Interviewer: A helix tryptophan, flanked by proline and acidic residues, marks this site on a nuclear transport factor 2 family protein from Actinomycetota.

The target is: MTTHTAFDLARFTRATEERDARALLEAYAEDAEVRIVDRNNPPRTPQVLKGREAIRPWLEDTYSRDMTHHVVDPVVGGDRVALTTLCRYPDGTNVHCACTAELSDGLITRQTVVQVWDE

The starting nanobody is: QVQLQESGGGLVQAGGSLRLSCATSTHLLSYYDMAWFRQAPGKEREFVAVLFGSNGKTDYANSVKNRFTISRDNAKNTVYLQMNSLKPEDTAVYYCAAAFGLSPRAKASEVSNWGQGTQVTVSS

Predicted structure:
Amino acid sequence: MTTHTAFDLARFTRATEERDARALLEAYAEDAEVRIVDRNNPPRTPQVLKGREAIRPWLEDTYSRDMTHHVVDPVVGGDRVALTTLCRYPDGTNVHCACTAELSDGLITRQTVVQVWDE
Amino acid sequence: QVQLQESGGGLVQAGGSLRLSCATSTHLLSYYDMAWFRQAPGKEREFVAVLFGSNGKTDYANSVKNRFTISRDNAKNTVYLQMNSLKPEDTAVYYCAAAFGLSPRAKASEVSNWGQGTQVTVSS
């Protein structure tokens, strides 16, 4: 076994597409931070979720919705990952989520999400 | 999952006022976008009002604009809907909703976390 745990992209992708919030939370370090930039959270005042205690309800809410998720264009390199999640509600509304994250010991320590919706 | 409990519904004459409350189980209320929806018999849940957590902005359905006000008290973990100048067409079950990333005219499909609802009946 190596001295480092690599980020498990396949597991992260499966958890995303299966809407498994518990498995997704396991990808985050205990003190991880998620920064969200979107129509309600412009770059000057992003929403910042600090630690698993704030990240958990965000994941639970997002992935309990009747919305599909499809991970595309993943790049994993060194201590970083980038990917896009294409999301769709049953009424045809699309959400486009671009994600970049910093990694340590295979876990997300800092993530930025930029997302847009059909209006 | 955040627990949501609505209260303050009841029977009121047209032109009257009510204030609905939504008690939440979270000390992290400011992270959430909070919304009120309503459902009249035989109809789909429809958007009433939203308060965005991160910036405090509000938006309203056209049918309630200037009559209803959404607000929150983070110290009490509670969201309110002040309803003035009530009309018989406001009769419905009112639901509190909590979510991350609601659209400006929040859609019911964006919500997976609802309260149990409180009945508002406006008599003519």
């Amino acid at each position: 076994m190596t001295t480092h745990t690599a980020f498990d992209l396949a597991r992260f992708t499966r958890a995303t597409e299966e809407r498994d919030a518990r498995a997704l939370l396991e990808a985050y370090a205990e003190d991880a931070e998620v920064r969200i930039v979107d129509r309600n959270n412009p770059p000057r005042t992003p929403q910042v979720l600090k630690g698993r205690e704030a990240i958990r309800p965000w994941l639970e809410d997002t992935y309990s919705r009747d919305m599909t998720h499809h991970v595309v264009d993943p790049v994993v390199g060194g201590d970083r990952v980038a990917l896009t999640t294409l999301c769709r509600y049953p009424d045809g509304t699309n959400v486009h989520c671009a994600c970049t994250a910093e990694l340590s010991d295979g876990l997300i320590t800092r993530q930025t999400v930029v997302q847009v919706w059909d209006e | 999952q955040v627990q949501l409990q609505e209260s303050g519904g009841g029977l009121v004459q047209a032109g009257g006022s009510l204030r609905l409350s939504c008690a939440t189980s979270t000390h992290l209320l400011s992270y959430y976008d909070m919304a009120w929806f309503r459902q009249a018999p035989g109809k789909e849940r429809e958007f009433v009002a939203v308060l965005f957590g991160s910036n405090g902005k509000t938006d309203y359905a056209n049918s309630v604009k200037n009559r209803f006000t959404i607000s929150r008290d983070n110290a009490k973990n509670t969201v309110y809907l002040q309803m003035n100048s009530l009309k018989p067409e406001d009769t419905a079950v009112y639901y509190c909703a909590a979510a991350f990333g609601l659209s400006p005219r929040a859609k019911a499909s964006e919500v997976s976390n609802w309260g149990q609802g409180t009945q508002v009946t406006v008599s003519s």

Numbering each chain sequentially, how do they meet?

Designer: Every structure and binding effect here is inferred by computation, not observed. The binder's Phe100, in CDR3, lies against that tryptophan, Trp58. CDR1 meets the target's Gln47 and Leu49, and CDR2 its Asn40 and Asn41.

Interviewer: What does Y32Q do in the binder's CDR1?

Designer: It is predicted to bind worse. Tyr32 grazes the target's Pro57, whereas glutamine finds no lasting contact.

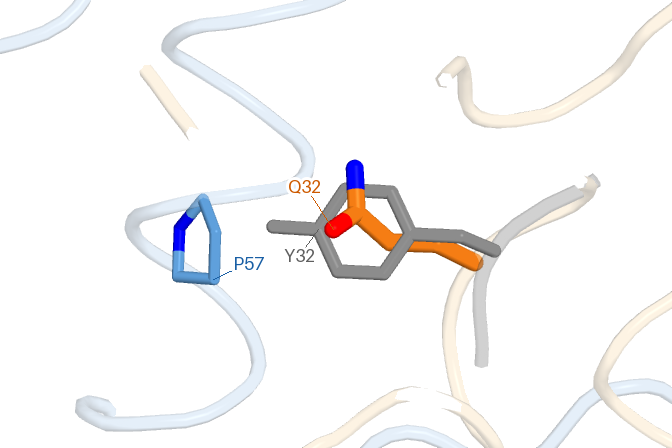
Y32Q, with the old side chain gray, the new one orange and target Pro57 blue. The close-ups each come from a single predicted structure, whose polar contacts are dashed; a bond that most other predictions lack is treated as absent in the text.

Interviewer: And S54L with F100Y?

Designer: Predicted binding is far worse. Originally, Ser54 in CDR2 hydrogen-bonds to the target's Asn41, while Phe100 nestles among target Leu49, Pro57, Trp58 and Asp61. The variant cannot be placed reliably, so its contacts are unknown.

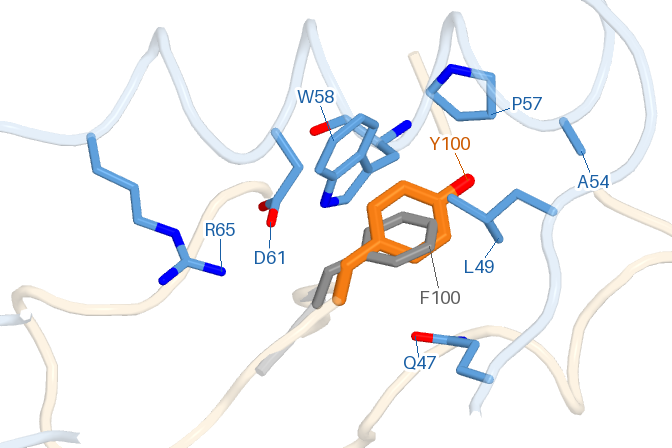
F100Y overlaid on the earlier pose, with target Leu49, Pro57 and Trp58.

Interviewer: What about G101E and E110F in CDR3?

Designer: Predicted binding is essentially unchanged, so neither is kept. Where glycine made only glancing contacts, Glu101 hydrogen-bonds to target Trp58 and Gln115 but approaches the negative Asp38. Phe110 retains contact with target Arg65 and Tyr89 and adds Thr93. Gains and repulsion may cancel.

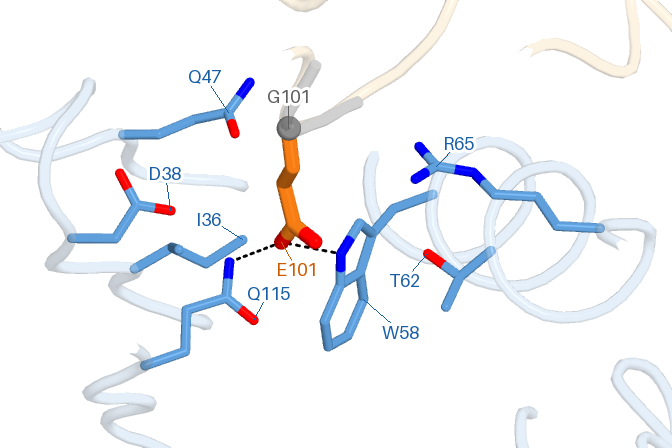
G101E with target Asp38, Trp58 and Gln115.

Interviewer: How does S54M with F100Y fare?

Designer: This variant is predicted to bind far worse, with no dependable placement. Methionine lacks the hydroxyl that bonds to target Asn41, and tyrosine adds one to a closely surrounded ring. Either could be responsible.

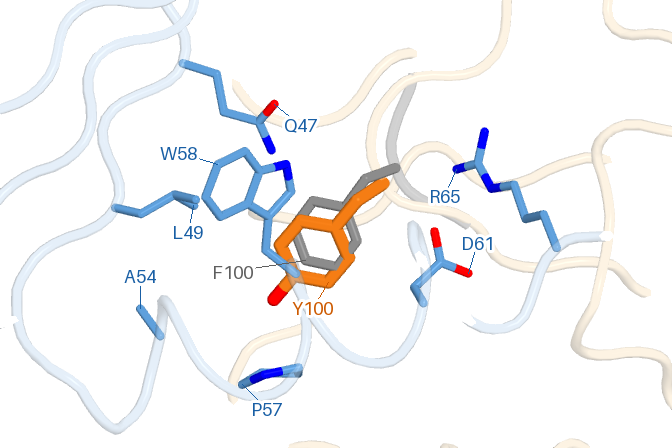
F100Y with target Pro57, Trp58 and Asp61.

Interviewer: And F100L alone?

Designer: Binding is predicted to be far worse, and the binder's position becomes uncertain. Leucine is hydrophobic too, so the patch around target Trp58 probably needs phenylalanine's size or flat face.

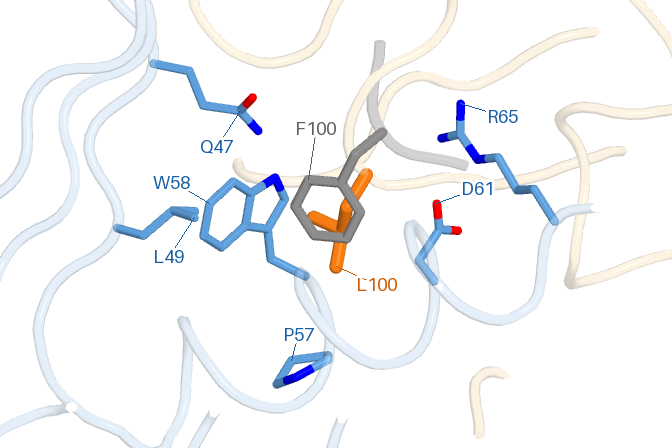
F100L with target Leu49, Pro57 and Trp58.

Interviewer: What happens with A99G and A108R in CDR3?

Designer: The pair is predicted to bind better and becomes the current lead. Position 99 still brushes target Asp61 but no longer Arg65, and position 108 has no stable contact before or after. The contacts don't explain the gain.

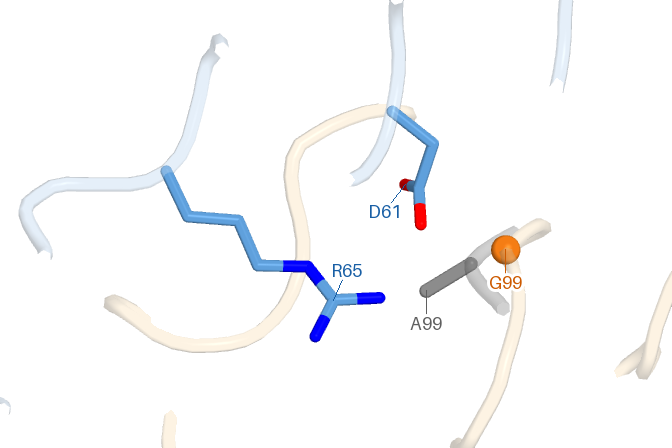
A99G with target Asp61 and Arg65.

Interviewer: And S103P with S109E, in the same loop?

Designer: They are predicted to bind worse than the current lead. Position 103 trades a faint touch on target Arg39 for packing against Trp117. However, position 109, which only skimmed target Tyr89, now puts a negative charge near Asp91, and that repulsion may dominate.

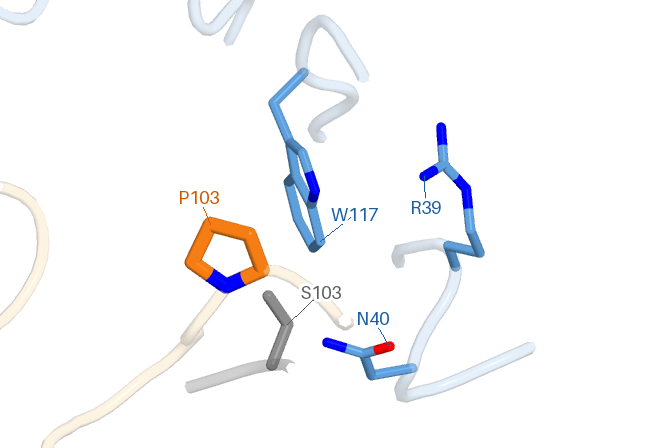
S103P with target Arg39, Asn40 and Trp117.

Interviewer: What of Y31M with Y32A?

Designer: Predicted binding is much worse. Met31 preserves the backbone hydrogen bond to target Gln47 and the packing against Leu49, but loses Ala54. Ala32 gives up the light touch on target Pro57. Removing both rings may leave this surface poorly covered.

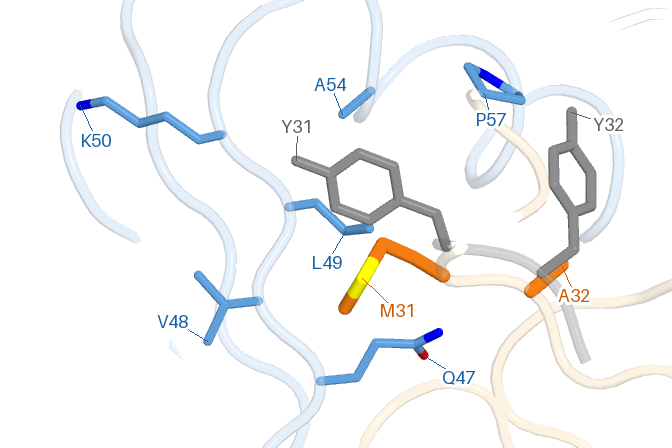
Y31M and Y32A with target Gln47, Leu49, Ala54 and Pro57.

Interviewer: And Y32K with E110S?

Designer: That variant is predicted to bind far worse. In the current lead, Tyr32 borders target Pro57, and Glu110 rests against target Tyr89 while its backbone bonds to Arg65. No trustworthy arrangement emerges to show what replaces those contacts.

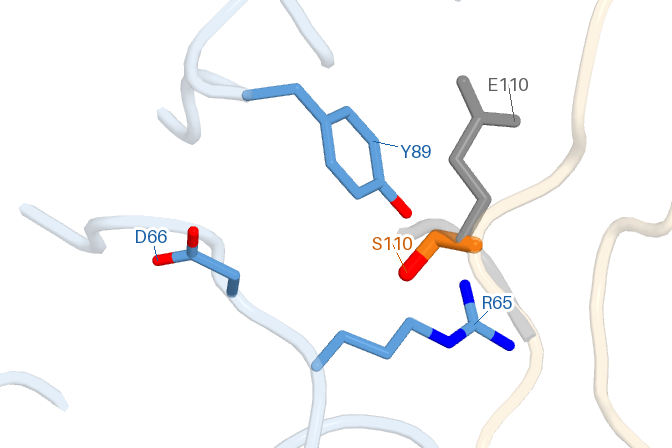
E110S overlaid on the earlier pose, with target Arg65, Asp66 and Tyr89.

Interviewer: How about N55T with F100W?

Designer: The prediction is far worse binding. Thr55 loses CDR2's hydrogen bond to the target's Asn40 backbone. Trp100 adds contact with target Gln47 and Leu49, but binder Leu28 leaves target Glu53, and binder Glu110 loses its backbone bond to Arg65. The larger ring may shift the binder, though neither edit is isolated.

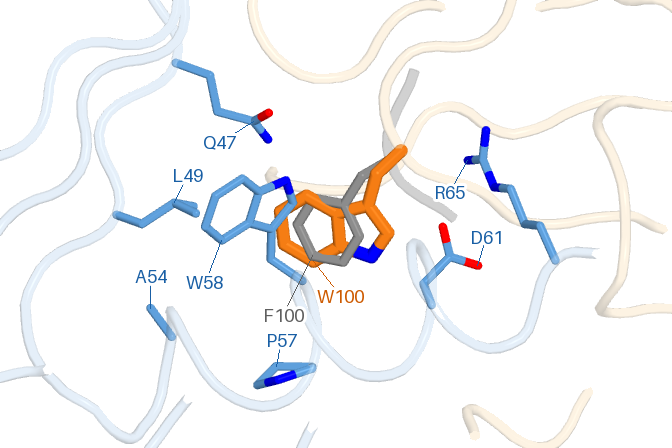
F100W with target Gln47, Leu49 and Trp58.

Interviewer: And Y31W with G101D?

Designer: Together they are predicted to bind far worse, without a credible docked structure. Tryptophan might crowd Tyr31's place against target Leu49 and Ala54, or aspartate might fit poorly where Gly101 grazes target Trp117.

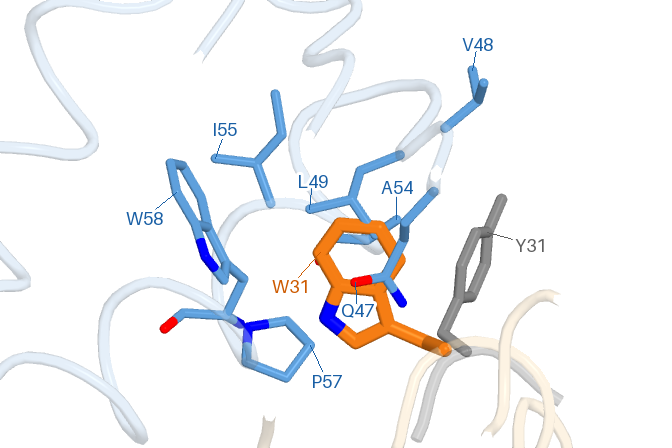
Y31W overlaid on the earlier pose, with target Gln47, Leu49 and Ala54.

Interviewer: What does S109K do?

Designer: It is predicted to bind better and joins the current lead. Serine hardly reached target Tyr89. Lysine lies along the target's Tyr89, Asp91 and Thr93, forming a salt bridge with Asp91 and a hydrogen bond to Thr93. Charge complementarity is the likely reason, consistent with the earlier glutamate variant.

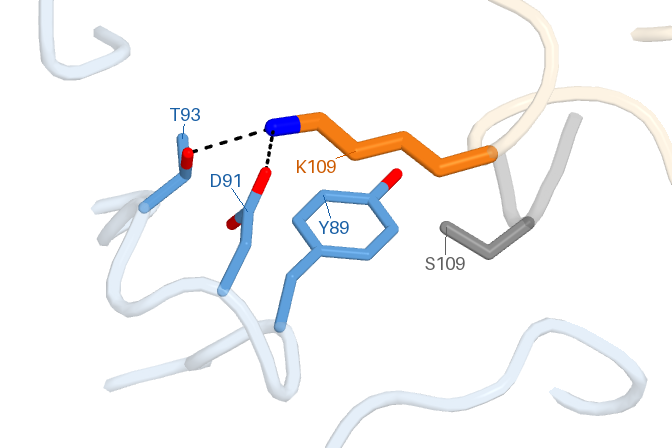
S109K with target Tyr89, Asp91 and Thr93.

Interviewer: And F52L with E110M?

Designer: This pair is predicted to bind worse. Leu52 in CDR2 sits against target Asn40, as phenylalanine did. In the current lead, Glu110 has a salt bridge to target Arg39 as well as its backbone bond to Arg65, and methionine loses both.

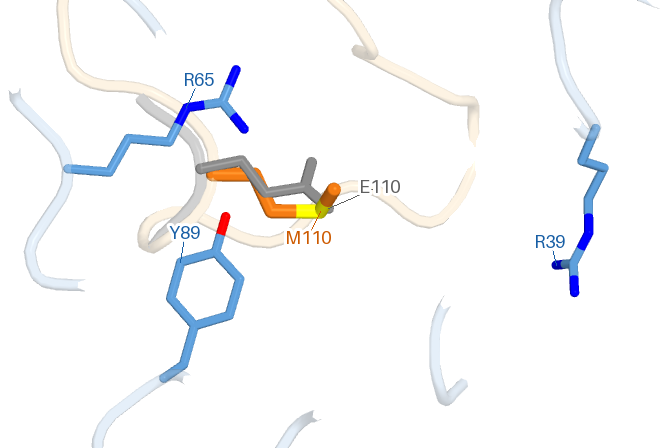
E110M with target Arg39, Arg65 and Tyr89.

Interviewer: What about E110M by itself?

Designer: Again, predicted binding is worse. Methionine leans on target Tyr89, but both polar links disappear, and binder Pro104 leaves target Arg39. A new salt bridge from binder Arg105 to target Glu119 apparently cannot compensate.

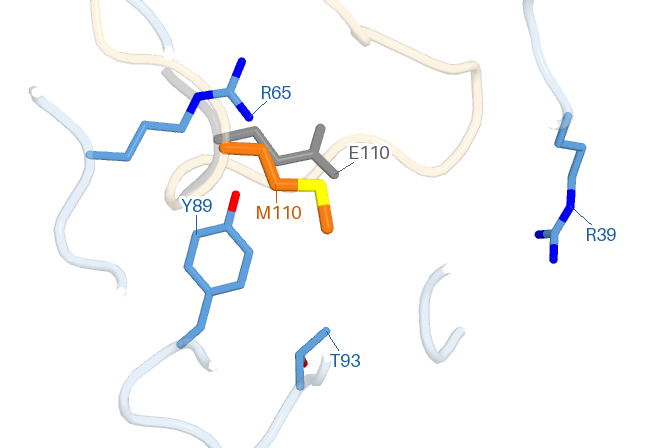
E110M with target Arg39, Arg65, Tyr89 and Thr93.

Interviewer: And Y31L with F52L?

Designer: The variant is predicted to bind better and becomes the current lead. Leu31 keeps the backbone bond to target Gln47 and the packing against Leu49 and Ala54, while Leu52 still meets target Asn40. Unchanged partners leave the gain unexplained, and neither edit can take sole credit.

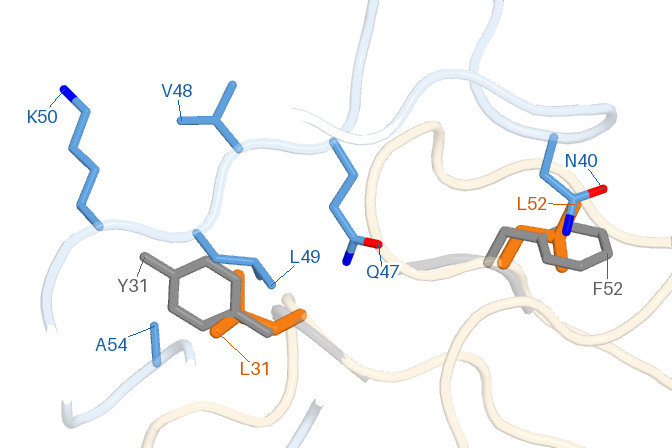
Y31L and F52L with target Asn40, Gln47, Leu49 and Ala54.

Interviewer: How does F100N with P104M fare?

Designer: It is predicted to bind far worse. Asn100 gains hydrogen bonds to the target's Asp61, Thr62, Arg65 and Trp58 backbone, but loses the packing against Pro57 and Trp58. Met104 gives up proline's contact with target Arg39, and binder Leu31 loses target Gln47 and Leu49. The added bonds seem a poor exchange.

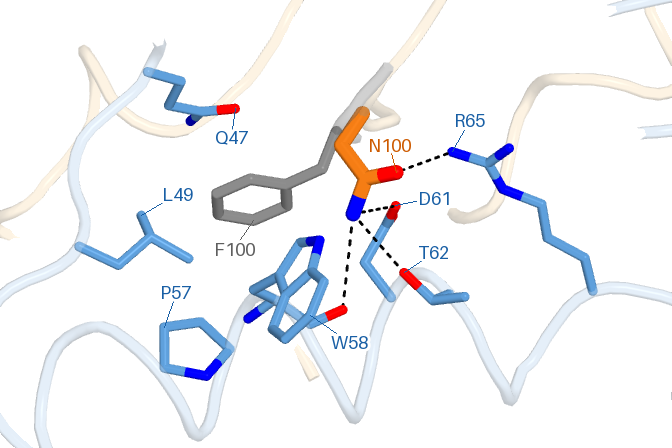
F100N with target Trp58, Asp61, Thr62 and Arg65.

Interviewer: Which design is best overall?

Designer: The one carrying Y31L, F52L, A99G, A108R and S109K, which is predicted to bind far better than the start, with a confidently modelled interface.

Its sequence is: QVQLQESGGGLVQAGGSLRLSCATSTHLLSLYDMAWFRQAPGKEREFVAVLLGSNGKTDYANSVKNRFTISRDNAKNTVYLQMNSLKPEDTAVYYCAAGFGLSPRAKRKEVSNWGQGTQVTVSS

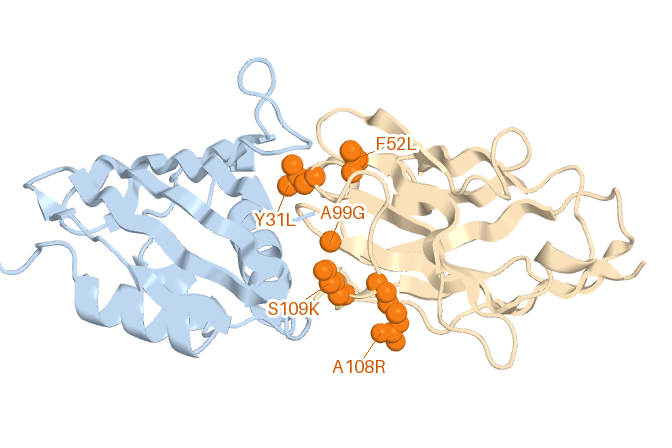
The final complex, with the target pale blue, the binder pale orange and the changed side chains as orange spheres.

Interviewer: So what does this target want from a binder?

Designer: The predictions favor phenylalanine at binder position 100, against the target's Pro57, Trp58 and Asp61. They also favor matched charges: lysine at 109 for target Asp91 and, alongside it, glutamate at 110 for target Arg39. Leucines suit binder positions 31 and 52 as a pair, as do Gly99 and Arg108. Binder Ser54 and Asn55 supply small polar groups for target Asn41 and Asn40, though their separate worth is untested.

The predictions argue against leucine at 100, glutamine for Tyr32 and methionine at 110. Other replacements for Phe100 or Tyr32, and a negative charge at 109, also look unfavorable, but that evidence comes only from paired edits.